# Pairing a minibinder with an exposed strand of thermostable hemolysin

The edge of a beta sheet poses a particular chemical problem. Its backbone amides and carbonyls can hydrogen-bond to water, so a binder has to replace that water while also fitting the side chains around them. Here the edge belongs to thermostable hemolysin from Enterobacter kobei, and its partner is a 64-residue minibinder. All the structures and binding outcomes we discuss are computed predictions, with no experimental measurement behind them.

Target sequence: MPPYTLKWLHGEYEQNDISALIRENYQQVYQASISRCMPWLIGLYDANGELKAASGVHIASQGSLYLEKYLDSPIEVTLSSRLSQSVSRAAIVEIGNFAARDGASARIMFAALCQVLTEYQFSWIVFTGTKKIRNTFHRLNLNPILIMPANPARLGNDAHEWGKYYQYDPQIMAGELAGGHSALRKVRTSS

Starting binder: MKKKVKFLLEITYNPEKKTVEVKVIFDIDGKKKSFRRKFNTKKNKRKLRLFLRFVFALFLKLAR

Computed backbone of the complex, before any changes:
Amino acid sequence: MPPYTLKWLHGEYEQNDISALIRENYQQVYQASISRCMPWLIGLYDANGELKAASGVHIASQGSLYLEKYLDSPIEVTLSSRLSQSVSRAAIVEIGNFAARDGASARIMFAALCQVLTEYQFSWIVFTGTKKIRNTFHRLNLNPILIMPANPARLGNDAHEWGKYYQYDPQIMAGELAGGHSALRKVRTSS
Amino acid sequence: MKKKVKFLLEITYNPEKKTVEVKVIFDIDGKKKSFRRKFNTKKNKRKLRLFLRFVFALFLKLAR
């Protein structure tokens, strides 16, 4: 297997190429011009130094999550009510801003992302998933819980920057990392 | 005003040489610190894992 590099960054330091791939992917797929990426960015680079996949991460204890714009209550309240169990906000992380040049790169990045998040004792990922993303998680043997549709009316004027994104049926989803970690381990060993 | 914190962690895997190179840069209000470590994936597996856990834990703490 050729060399590859994983970059993790926070803040504006050297995120131009990672955020550029995210914006390029959103423009190409959704005709969307998103104004801001999530505060943590991850990029996967091949041996030639070419960026092949990217994702954003937003830690719920560090501020409001993007997907909370769609909710009537904070994510920890919504998730605790849905599960009939107490879920701490400190255990929740949002993932998003997905971009990949190919499916293999996306799978490598997802596996690495979930493993790191589990290692630092996050219990729940939450995300807004299009049909394609939801199908991808299903194929990885992740069975995230459906919470509700991502209604663009909740964004007001900001919805315009998303282009055709809402035609891809985005849904707010929640997945437990302990169960998801087991499923993602199978994918990592077989890819 | 809260301090502005920037992080970069680069992890380069070379399966043929069985090495992992880790480069870390911290920038706190414009004050930069950086360091780099290289590990053999067979001989230094435990040290690599502990080092990466430390770096990620530090990133999460400083990014609060």
């Amino acid at each position: 297997m050729p060399p590859y590099t994983l970059k993790w960054l926070h803040g504006e330091y050297e995120q131009n190429d990672i955020s550029a791939l995210i914006r390029e992917n959103y423009q190409q797929v959704y005709q969307a011009s998103i104004s801001r990426c999530m505060p943590w960015l991850i990029g996967l680079y091949d041996a030639n130094g070419e960026l092949k996949a990217a994702s954003g991460v937003h830690i719920a204890s560090q501020g409001s999550l993007y997907l909370e714009k769609y909710l009537d209550s904070p994510i920890e309240v919504t998730l605790s009510s849905r599960l009939s169990q107490s879920v701490s906000r400190a255990a929740i992380v949002e993932i998003g801003n997905f971009a990949a040049r190919d499916g293999a790169s996306a799978r490598i990045m997802f596996a690495a992302l979930c493993q790191v998040l589990t290692e630092y004792q996050f219990s729940w990922i939450v995300f807004t998933g299009t049909k394609k993303i939801r199908n991808t998680f299903h194929r990885l043997n992740l069975n995230p819980i459906l919470i509700m549709p991502a209604n663009p009316a909740r964004l007001g004027n900001d919805a315009h920057e998303w282009g055709k994104y809402y035609q891809y049926d985005p849904q707010i989803m929640a997945g437990e990392l302990a169960g998801g970690h087991s499923a993602l381990r199978k994918v990592r060993t077989s890819s | 005003m809260k301090k502005k914190v920037k992080f970069l962690l680069e992890i380069t895997y070379n399966p043929e040489k069985k090495t992992v190179e880790v480069k870390v840069i911290f920038d706190i209000d414009g004050k930069k610190k950086s360091f780099r470590r290289k590990f053999n994936t067979k001989k230094n597996k435990r040290k690599l894992r502990l080092f990466l856990r430390f770096v990620f834990a530090l990133f999460l703490k400083l990014a609060r």

At the start, the binder's first strand makes backbone hydrogen bonds to target Tyr4, Leu6, Trp8 and His10, and its helix lies across target Trp40, Ile59 and Tyr120. Each mutant is made from the best design so far and compared with it. Its swaps carry forward only if it ranks higher.

## I11D/K32E/R53K

Binder Ile11 pairs with the backbone of target Leu6, binder Arg53 rests against target Glu119, and binder Lys32 has no lasting contact. The mutant ranks about level with the start. The aspartate keeps the backbone bond, plausibly because that bond needs no particular side chain, and binder Lys53 meets target Gln121.

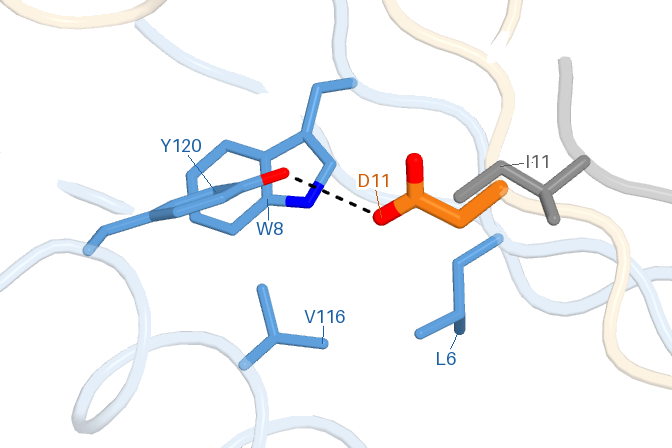
I11D, with the old side chain gray, the new one orange, and target Leu6, Trp8, Val116 and Tyr120 blue. Dashes in these pictures mark polar contacts in a single prediction; the discussion ignores those that don't recur across predictions.

## R53Y/F59Y/A63G

On the binder's helix, Arg53, Phe59 and Ala63 touch target Glu119, Trp40 and His10, respectively. Computed binding goes down. Binder Tyr53 reaches target Tyr120 and Gln121, and binder Tyr59 hydrogen-bonds to target His10, which the glycine only grazes. The new bonds may not repay the cost of burying a hydroxyl, and glycine may loosen the helix.

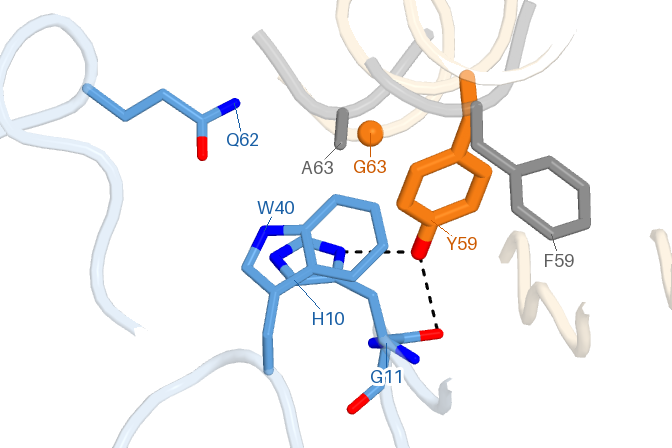
F59Y/A63G beside target His10, Gly11, Trp40 and Gln62.

## I11P/F56L

Binder Ile11 pairs with target Leu6, while binder Phe56 sits among target Trp8, Val116 and Tyr120. This mutant comes out behind in the prediction. Proline keeps a backbone bond, binder Leu56 touches target Trp40 and Tyr120, and binder Leu60 loses both. Either proline's missing amide hydrogen or the rearranged helix packing could be responsible.

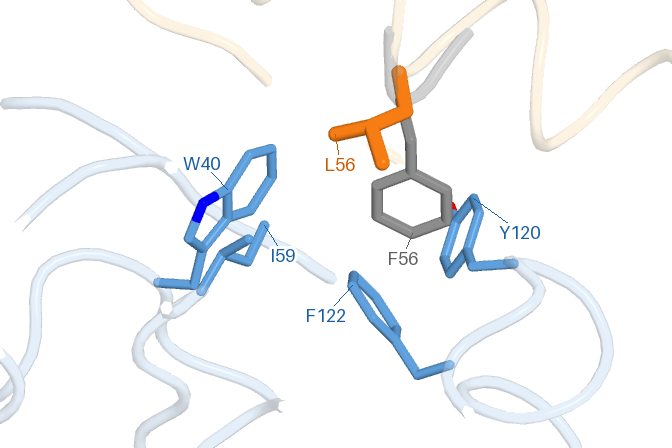
F56L near target Trp40, Ile59, Tyr120 and Phe122, with the old binder laid onto the new pose.

## P15I/K32W/F56Y

Binder Pro15 touches target Met1 from a loop, binder Lys32 has no regular partner, and binder Phe56 contacts target Trp8, Val116 and Tyr120. The calculation strongly disfavors the mutant. The pose shifts: binder Ile15 pairs with target Tyr4, binder Tyr56 moves to target Trp40, Ile59 and Phe122, and the backbone bond to target His10 disappears. One end of the strand seems to gain at the other's expense.

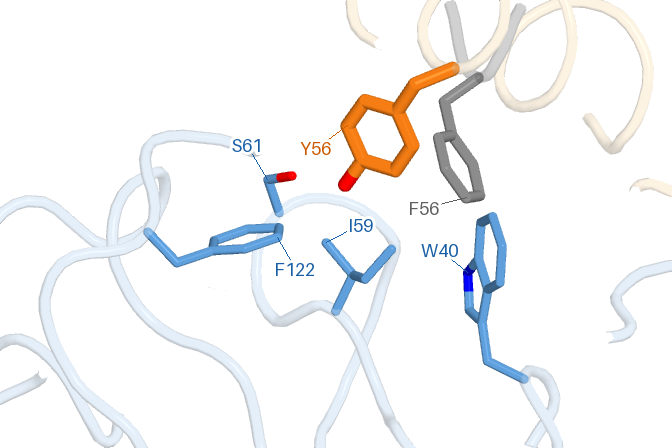
F56Y near target Trp40, Ile59 and Phe122, with the old binder laid onto the new pose.

## T12A/R53M/F56L

Binder Thr12 hydrogen-bonds to target Thr5, binder Arg53 meets target Glu119, and binder Phe56 lies against target Trp8, Val116 and Tyr120. The mutant ranks lower. Alanine gives up the hydrogen bond, methionine meets target Gln121, and leucine again takes up target Trp40 and Tyr120 as binder Leu60 loses them. The repetition suggests that the phenyl ring helps position the helix.

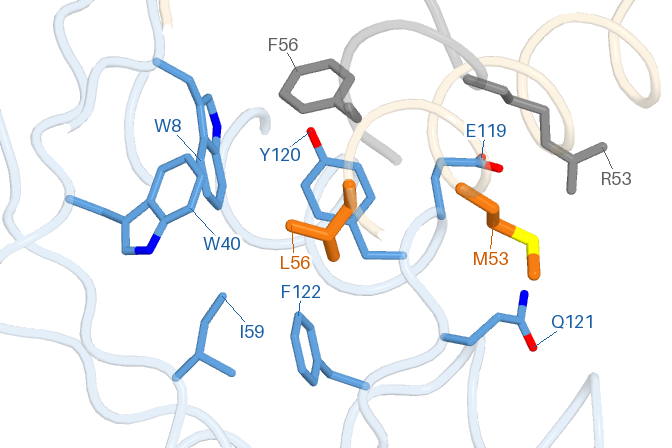
R53M/F56L with target Trp8, Trp40, Glu119, Tyr120 and Gln121.

## F7I/E16G

Binder Phe7 pairs with target His10 and leans on both that residue and target Trp40. Binder Glu16, in a loop, has no stable contact. Computed binding goes up, and we carry both swaps forward. Isoleucine preserves the ring's contacts, glycine brushes target Met1, and binder Leu60 trades target Trp40 and Tyr120 for a backbone hydrogen bond to target Gln62. Isoleucine's preference for strands may help, as may a freer loop.

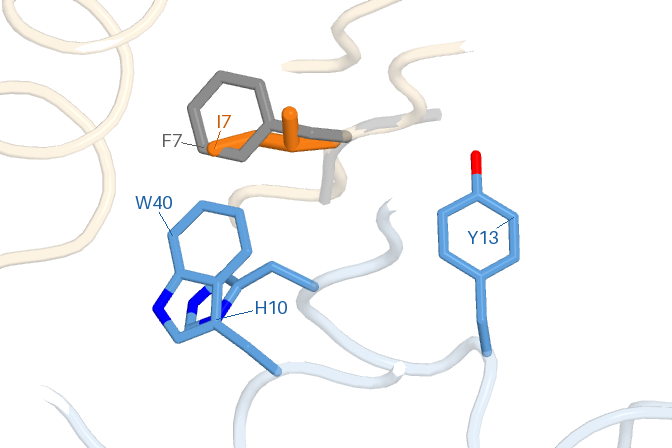
F7I beside target His10, Tyr13 and Trp40.

## K18N/L60F

Binder Lys18, on the second strand, has no steady partner. Binder Leu60 touches target Ile59 and bonds to target Gln62. The ranking is essentially unchanged. Phenylalanine adds target Trp40, Tyr120 and Phe122, so a ring evidently fits, though the contacts do not explain why it brings no gain.

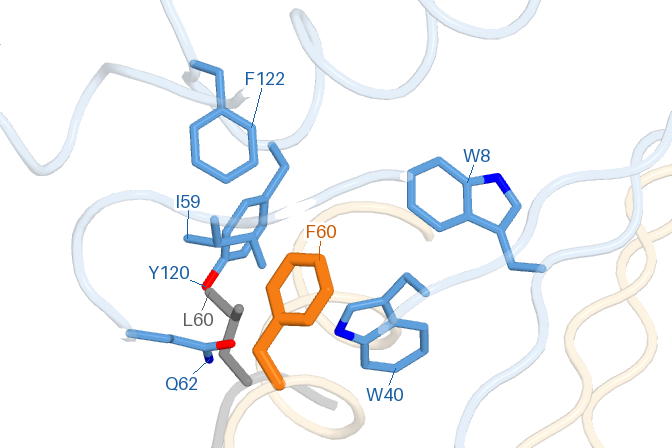
L60F among target Trp40, Ile59, Gln62, Tyr120 and Phe122.

## L9D/P15R

Binder Leu9 pairs with target Trp8 and lies against it, and binder Pro15 touches target Met1. The prediction puts this mutant behind. Arginine keeps the loop contact. Aspartate keeps the backbone bond and hydrogen-bonds to target Tyr120, but loses the tryptophan packing. A carboxylate is probably a poor cover for that aromatic surface.

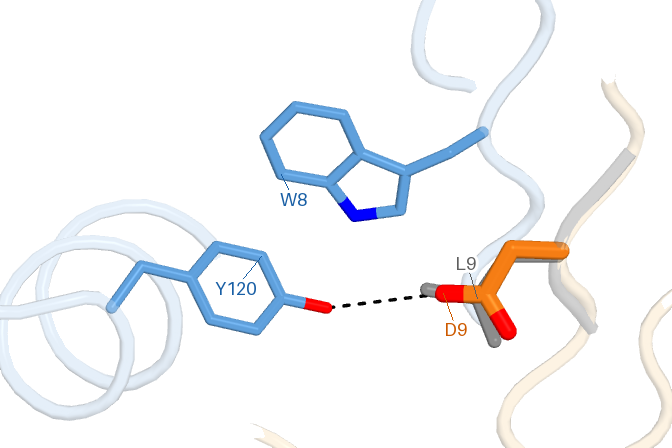
L9D beside target Trp8 and Tyr120.

## K4W/F56Q

Binder Lys4 just grazes target Glu12, and binder Phe56 now rests on target Tyr120 and Phe122. The pair is disfavored by the calculation. Tryptophan finds no lasting partner. Glutamine touches target Tyr120 and bonds to its backbone, but binder Leu60 lets go of target Ile59 and Gln62. A polar side chain here may unsettle the helix.

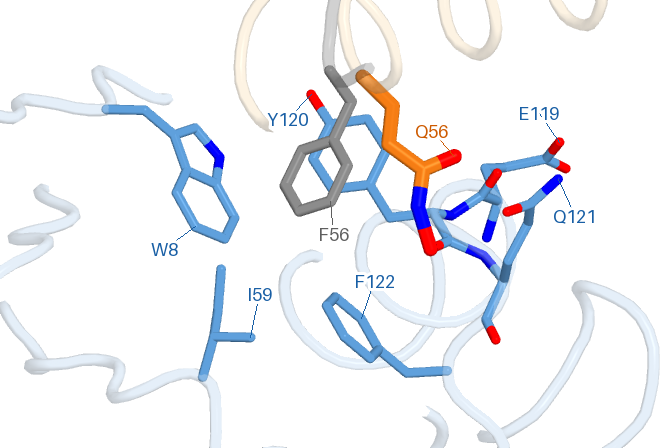
F56Q with target Trp8, Ile59, Tyr120 and Phe122.

## L9V/K18R

We return to binder Leu9, against target Trp8, and binder Lys18, which has no persistent contact. Computed binding stays about the same. Valine keeps the backbone bond without the side-chain packing, while binder Leu60 regains target Tyr120. Losing that packing seems tolerable when the replacement is nonpolar and suits a strand.

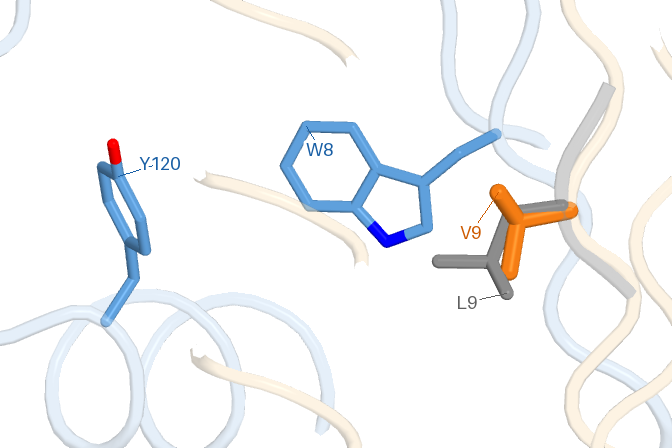
L9V beside target Trp8 and Tyr120.

## L8I/L9M

These neighbors point to opposite faces of the sheet, binder Leu8 toward target Lys7 and Leu9, and binder Leu9 toward target Trp8. The mutant ranks higher and becomes the best design so far. Both positions keep their partners. Binder Leu60 recovers target Tyr120, and binder Glu10 loses its salt bridge to target Lys7. Isoleucine may steady the strand, or flexible methionine may fit the tryptophan better.

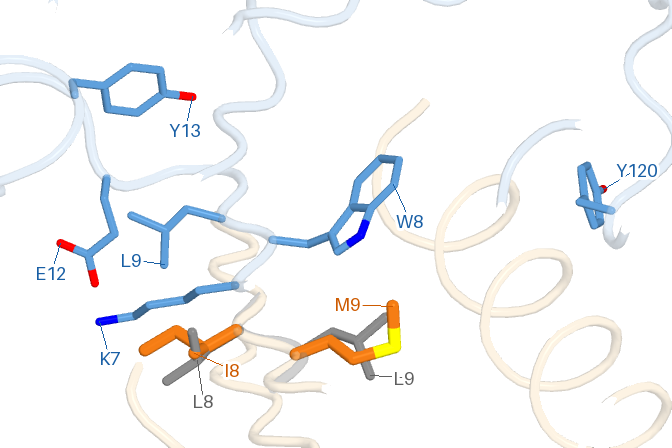
L8I/L9M with target Lys7, Trp8, Leu9 and Tyr120.

## I11T/L60Y

Binder Ile11 pairs with target Leu6, while binder Leu60 touches target Ile59 and Tyr120 and bonds to target Gln62. Here computed binding falls. Threonine preserves the pairing. Tyrosine hydrogen-bonds to target Ser61 but leaves target Tyr120. Since phenylalanine is tolerated here, the hydroxyl may be drawing the ring away, although the threonine could also contribute.

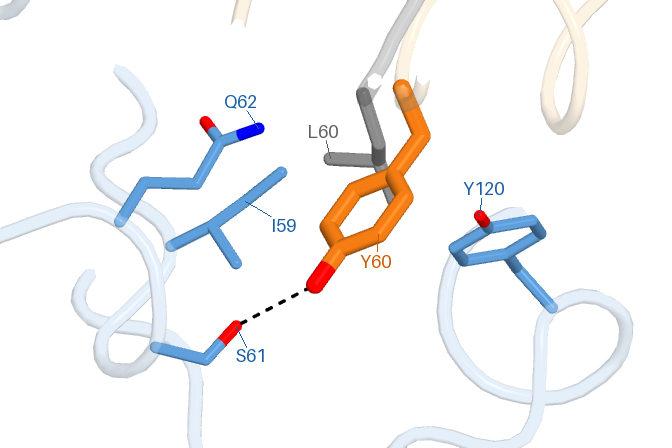
L60Y near target Ile59, Ser61, Gln62 and Tyr120.

## K6H/F59W

Binder Lys6 skims target His10, Gly11 and Glu12, and binder Phe59 leans on target Trp40. The result ranks lower. Histidine meets target Tyr13. The new tryptophan spreads over target Trp8, Leu9 and Trp40, while binder Ile7 loses target Trp40. Perhaps the larger ring crowds out its neighbor.

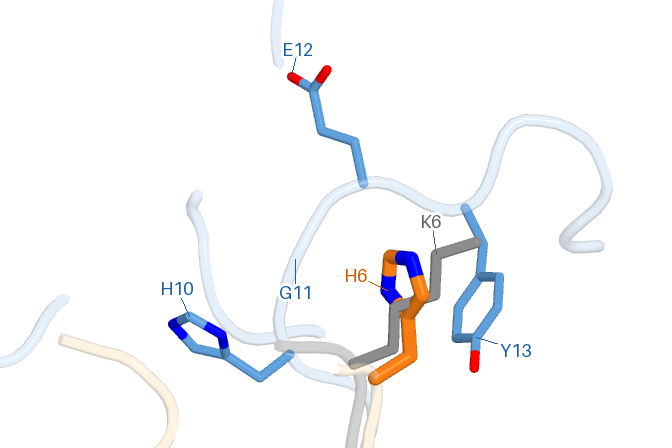
K6H beside target His10, Gly11, Glu12 and Tyr13.

## I11L/F59K

The contacts at stake are binder Ile11's backbone bond to target Leu6 and binder Phe59's packing with target Trp40. The mutant comes out far behind in the prediction. The backbone bond survives, but lysine turns to target His10, and binder Leu60 loses target Ile59 and Tyr120. A charge beside this hydrophobic patch is a likely cause, though we cannot separate the swaps.

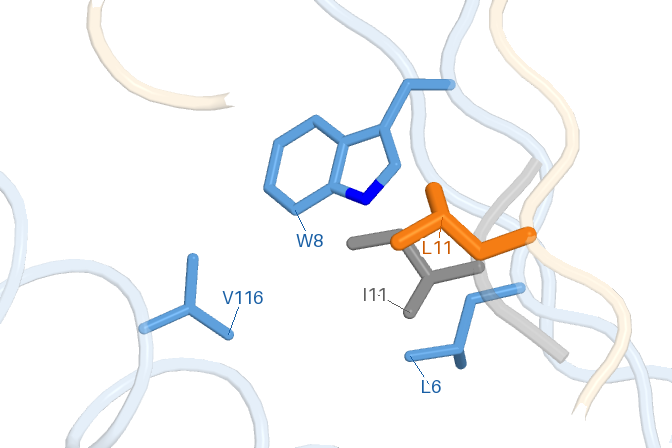
I11L near target Leu6, Trp8 and Val116.

## E10N/F59L/R64S

Binder Glu10 lies against target Lys7, binder Phe59 against target Trp40, and the binder's terminal Arg64 hardly reaches target Gln62. The calculation favors this mutant, so all three swaps stay. Asparagine meets target Thr5, and serine remains peripheral. Leucine only brushes target Trp40, but binder Leu60 and Ala63 now reach that ring, and binder Ala57 meets target Tyr120. A smaller nonpolar side chain may let the helix settle closer.

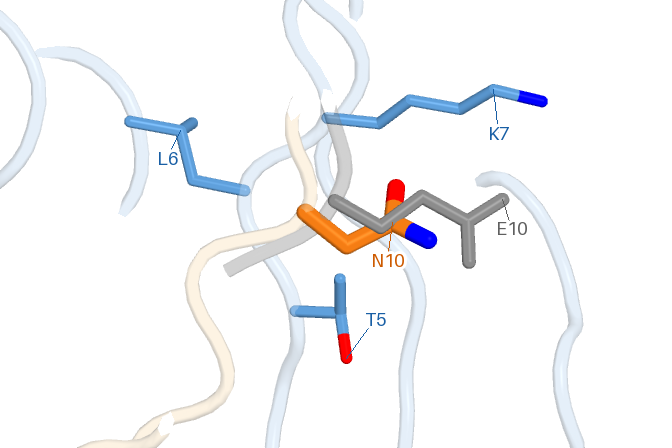
E10N beside target Thr5, Leu6 and Lys7.

## M9Y/I11W

Binder Met9 pairs with and covers target Trp8, and binder Ile11 pairs with target Leu6. Computed binding drops sharply. Both rings add contacts, tyrosine with target Tyr120 and tryptophan with target Tyr4 and Leu6. Yet binder Phe56 loses target Trp8, and binder Ala57 and Leu60 lose target Tyr120. Bulk on the strand seems to wedge the helix away.

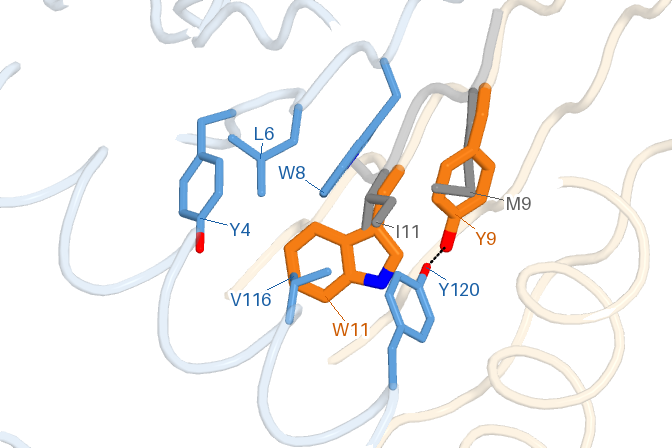
M9Y/I11W among target Tyr4, Leu6, Trp8 and Tyr120.

## I8E/M9D

Binder Ile8 touches target Lys7, Leu9 and Tyr13, while binder Met9 holds target Trp8. This mutant ranks far lower. The prediction cannot place it reliably, so we have no new contacts to read. Adjacent carboxylates probably sacrifice nonpolar packing on both faces of the sheet.

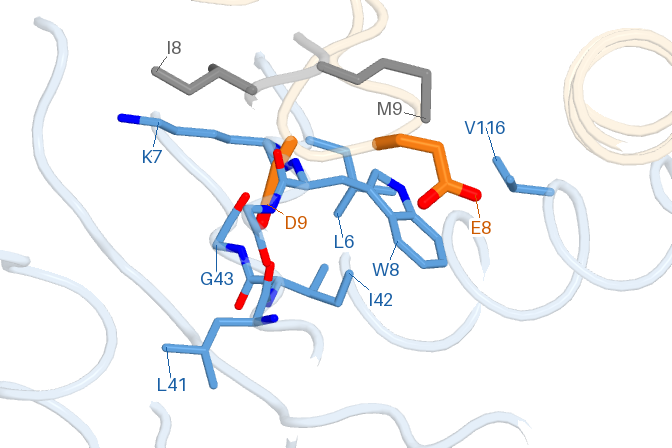
I8E/M9D laid onto the earlier design's pose, near target Leu6, Lys7, Trp8 and Leu9.

## I11K/K43N

Binder Ile11 pairs with target Leu6, and binder Lys43 sits in a loop without a regular partner. The calculation disfavors the change. The new lysine keeps the pairing and forms a salt bridge with target Glu119. However, binder Arg49 loses that glutamate, and binder Ala57 and Leu60 lose target Tyr120. The bridge may be worth less than the helix contacts it replaces.

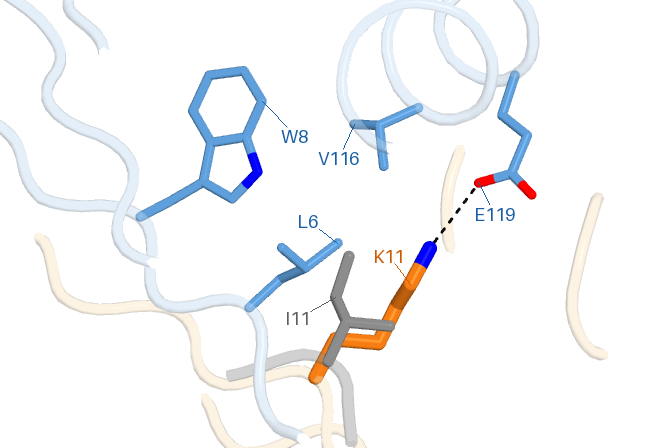
I11K near target Leu6, Trp8, Val116 and Glu119.

## F7I/L8I/L9M/E10N/E16G/F59L/R64S

These accumulated swaps give the best design overall. It ranks far higher than the start, and its interface is predicted with confidence.

Final binder: MKKKVKIIMNITYNPGKKTVEVKVIFDIDGKKKSFRRKFNTKKNKRKLRLFLRFVFALLLKLAS

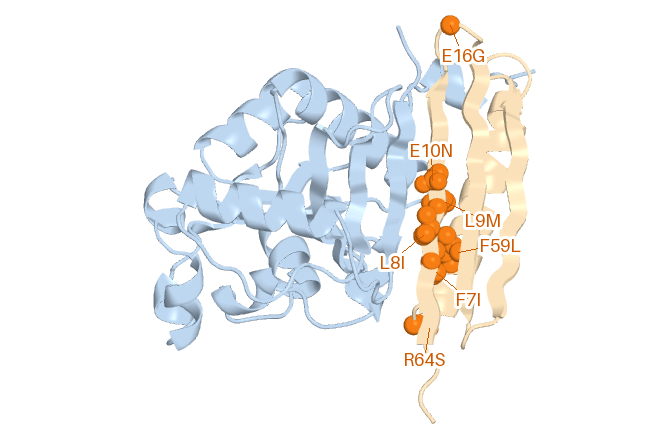
The final complex, with the target pale blue, the binder pale orange, and side chains that differ from the start as orange spheres.

So what does this target want? The predictions favor a strand whose positions 7, 9, 11 and 13 pair with target His10, Trp8, Leu6 and Tyr4. They favor moderately sized nonpolar side chains along it: isoleucine at binder positions 7 and 8, and methionine at 9, where leucine and valine also serve. Binder position 11 keeps isoleucine, though one mutant tolerates aspartate there.

On the binder's helix, they favor phenylalanine at 56 against target Trp8 and Tyr120, leucine at 59, and leucine or phenylalanine at 60 against target Trp40, Ile59 and Tyr120. Because the swaps come in groups, these individual preferences remain inferences.

The calculation disfavors mutants with aspartate at binder position 9, large rings at both 9 and 11, any tested replacement at 56, or tyrosine, tryptophan or lysine at 59. Above all, the predictions suggest avoiding a new hydrogen bond or salt bridge that comes at the cost of packing against the target's aromatic side chains.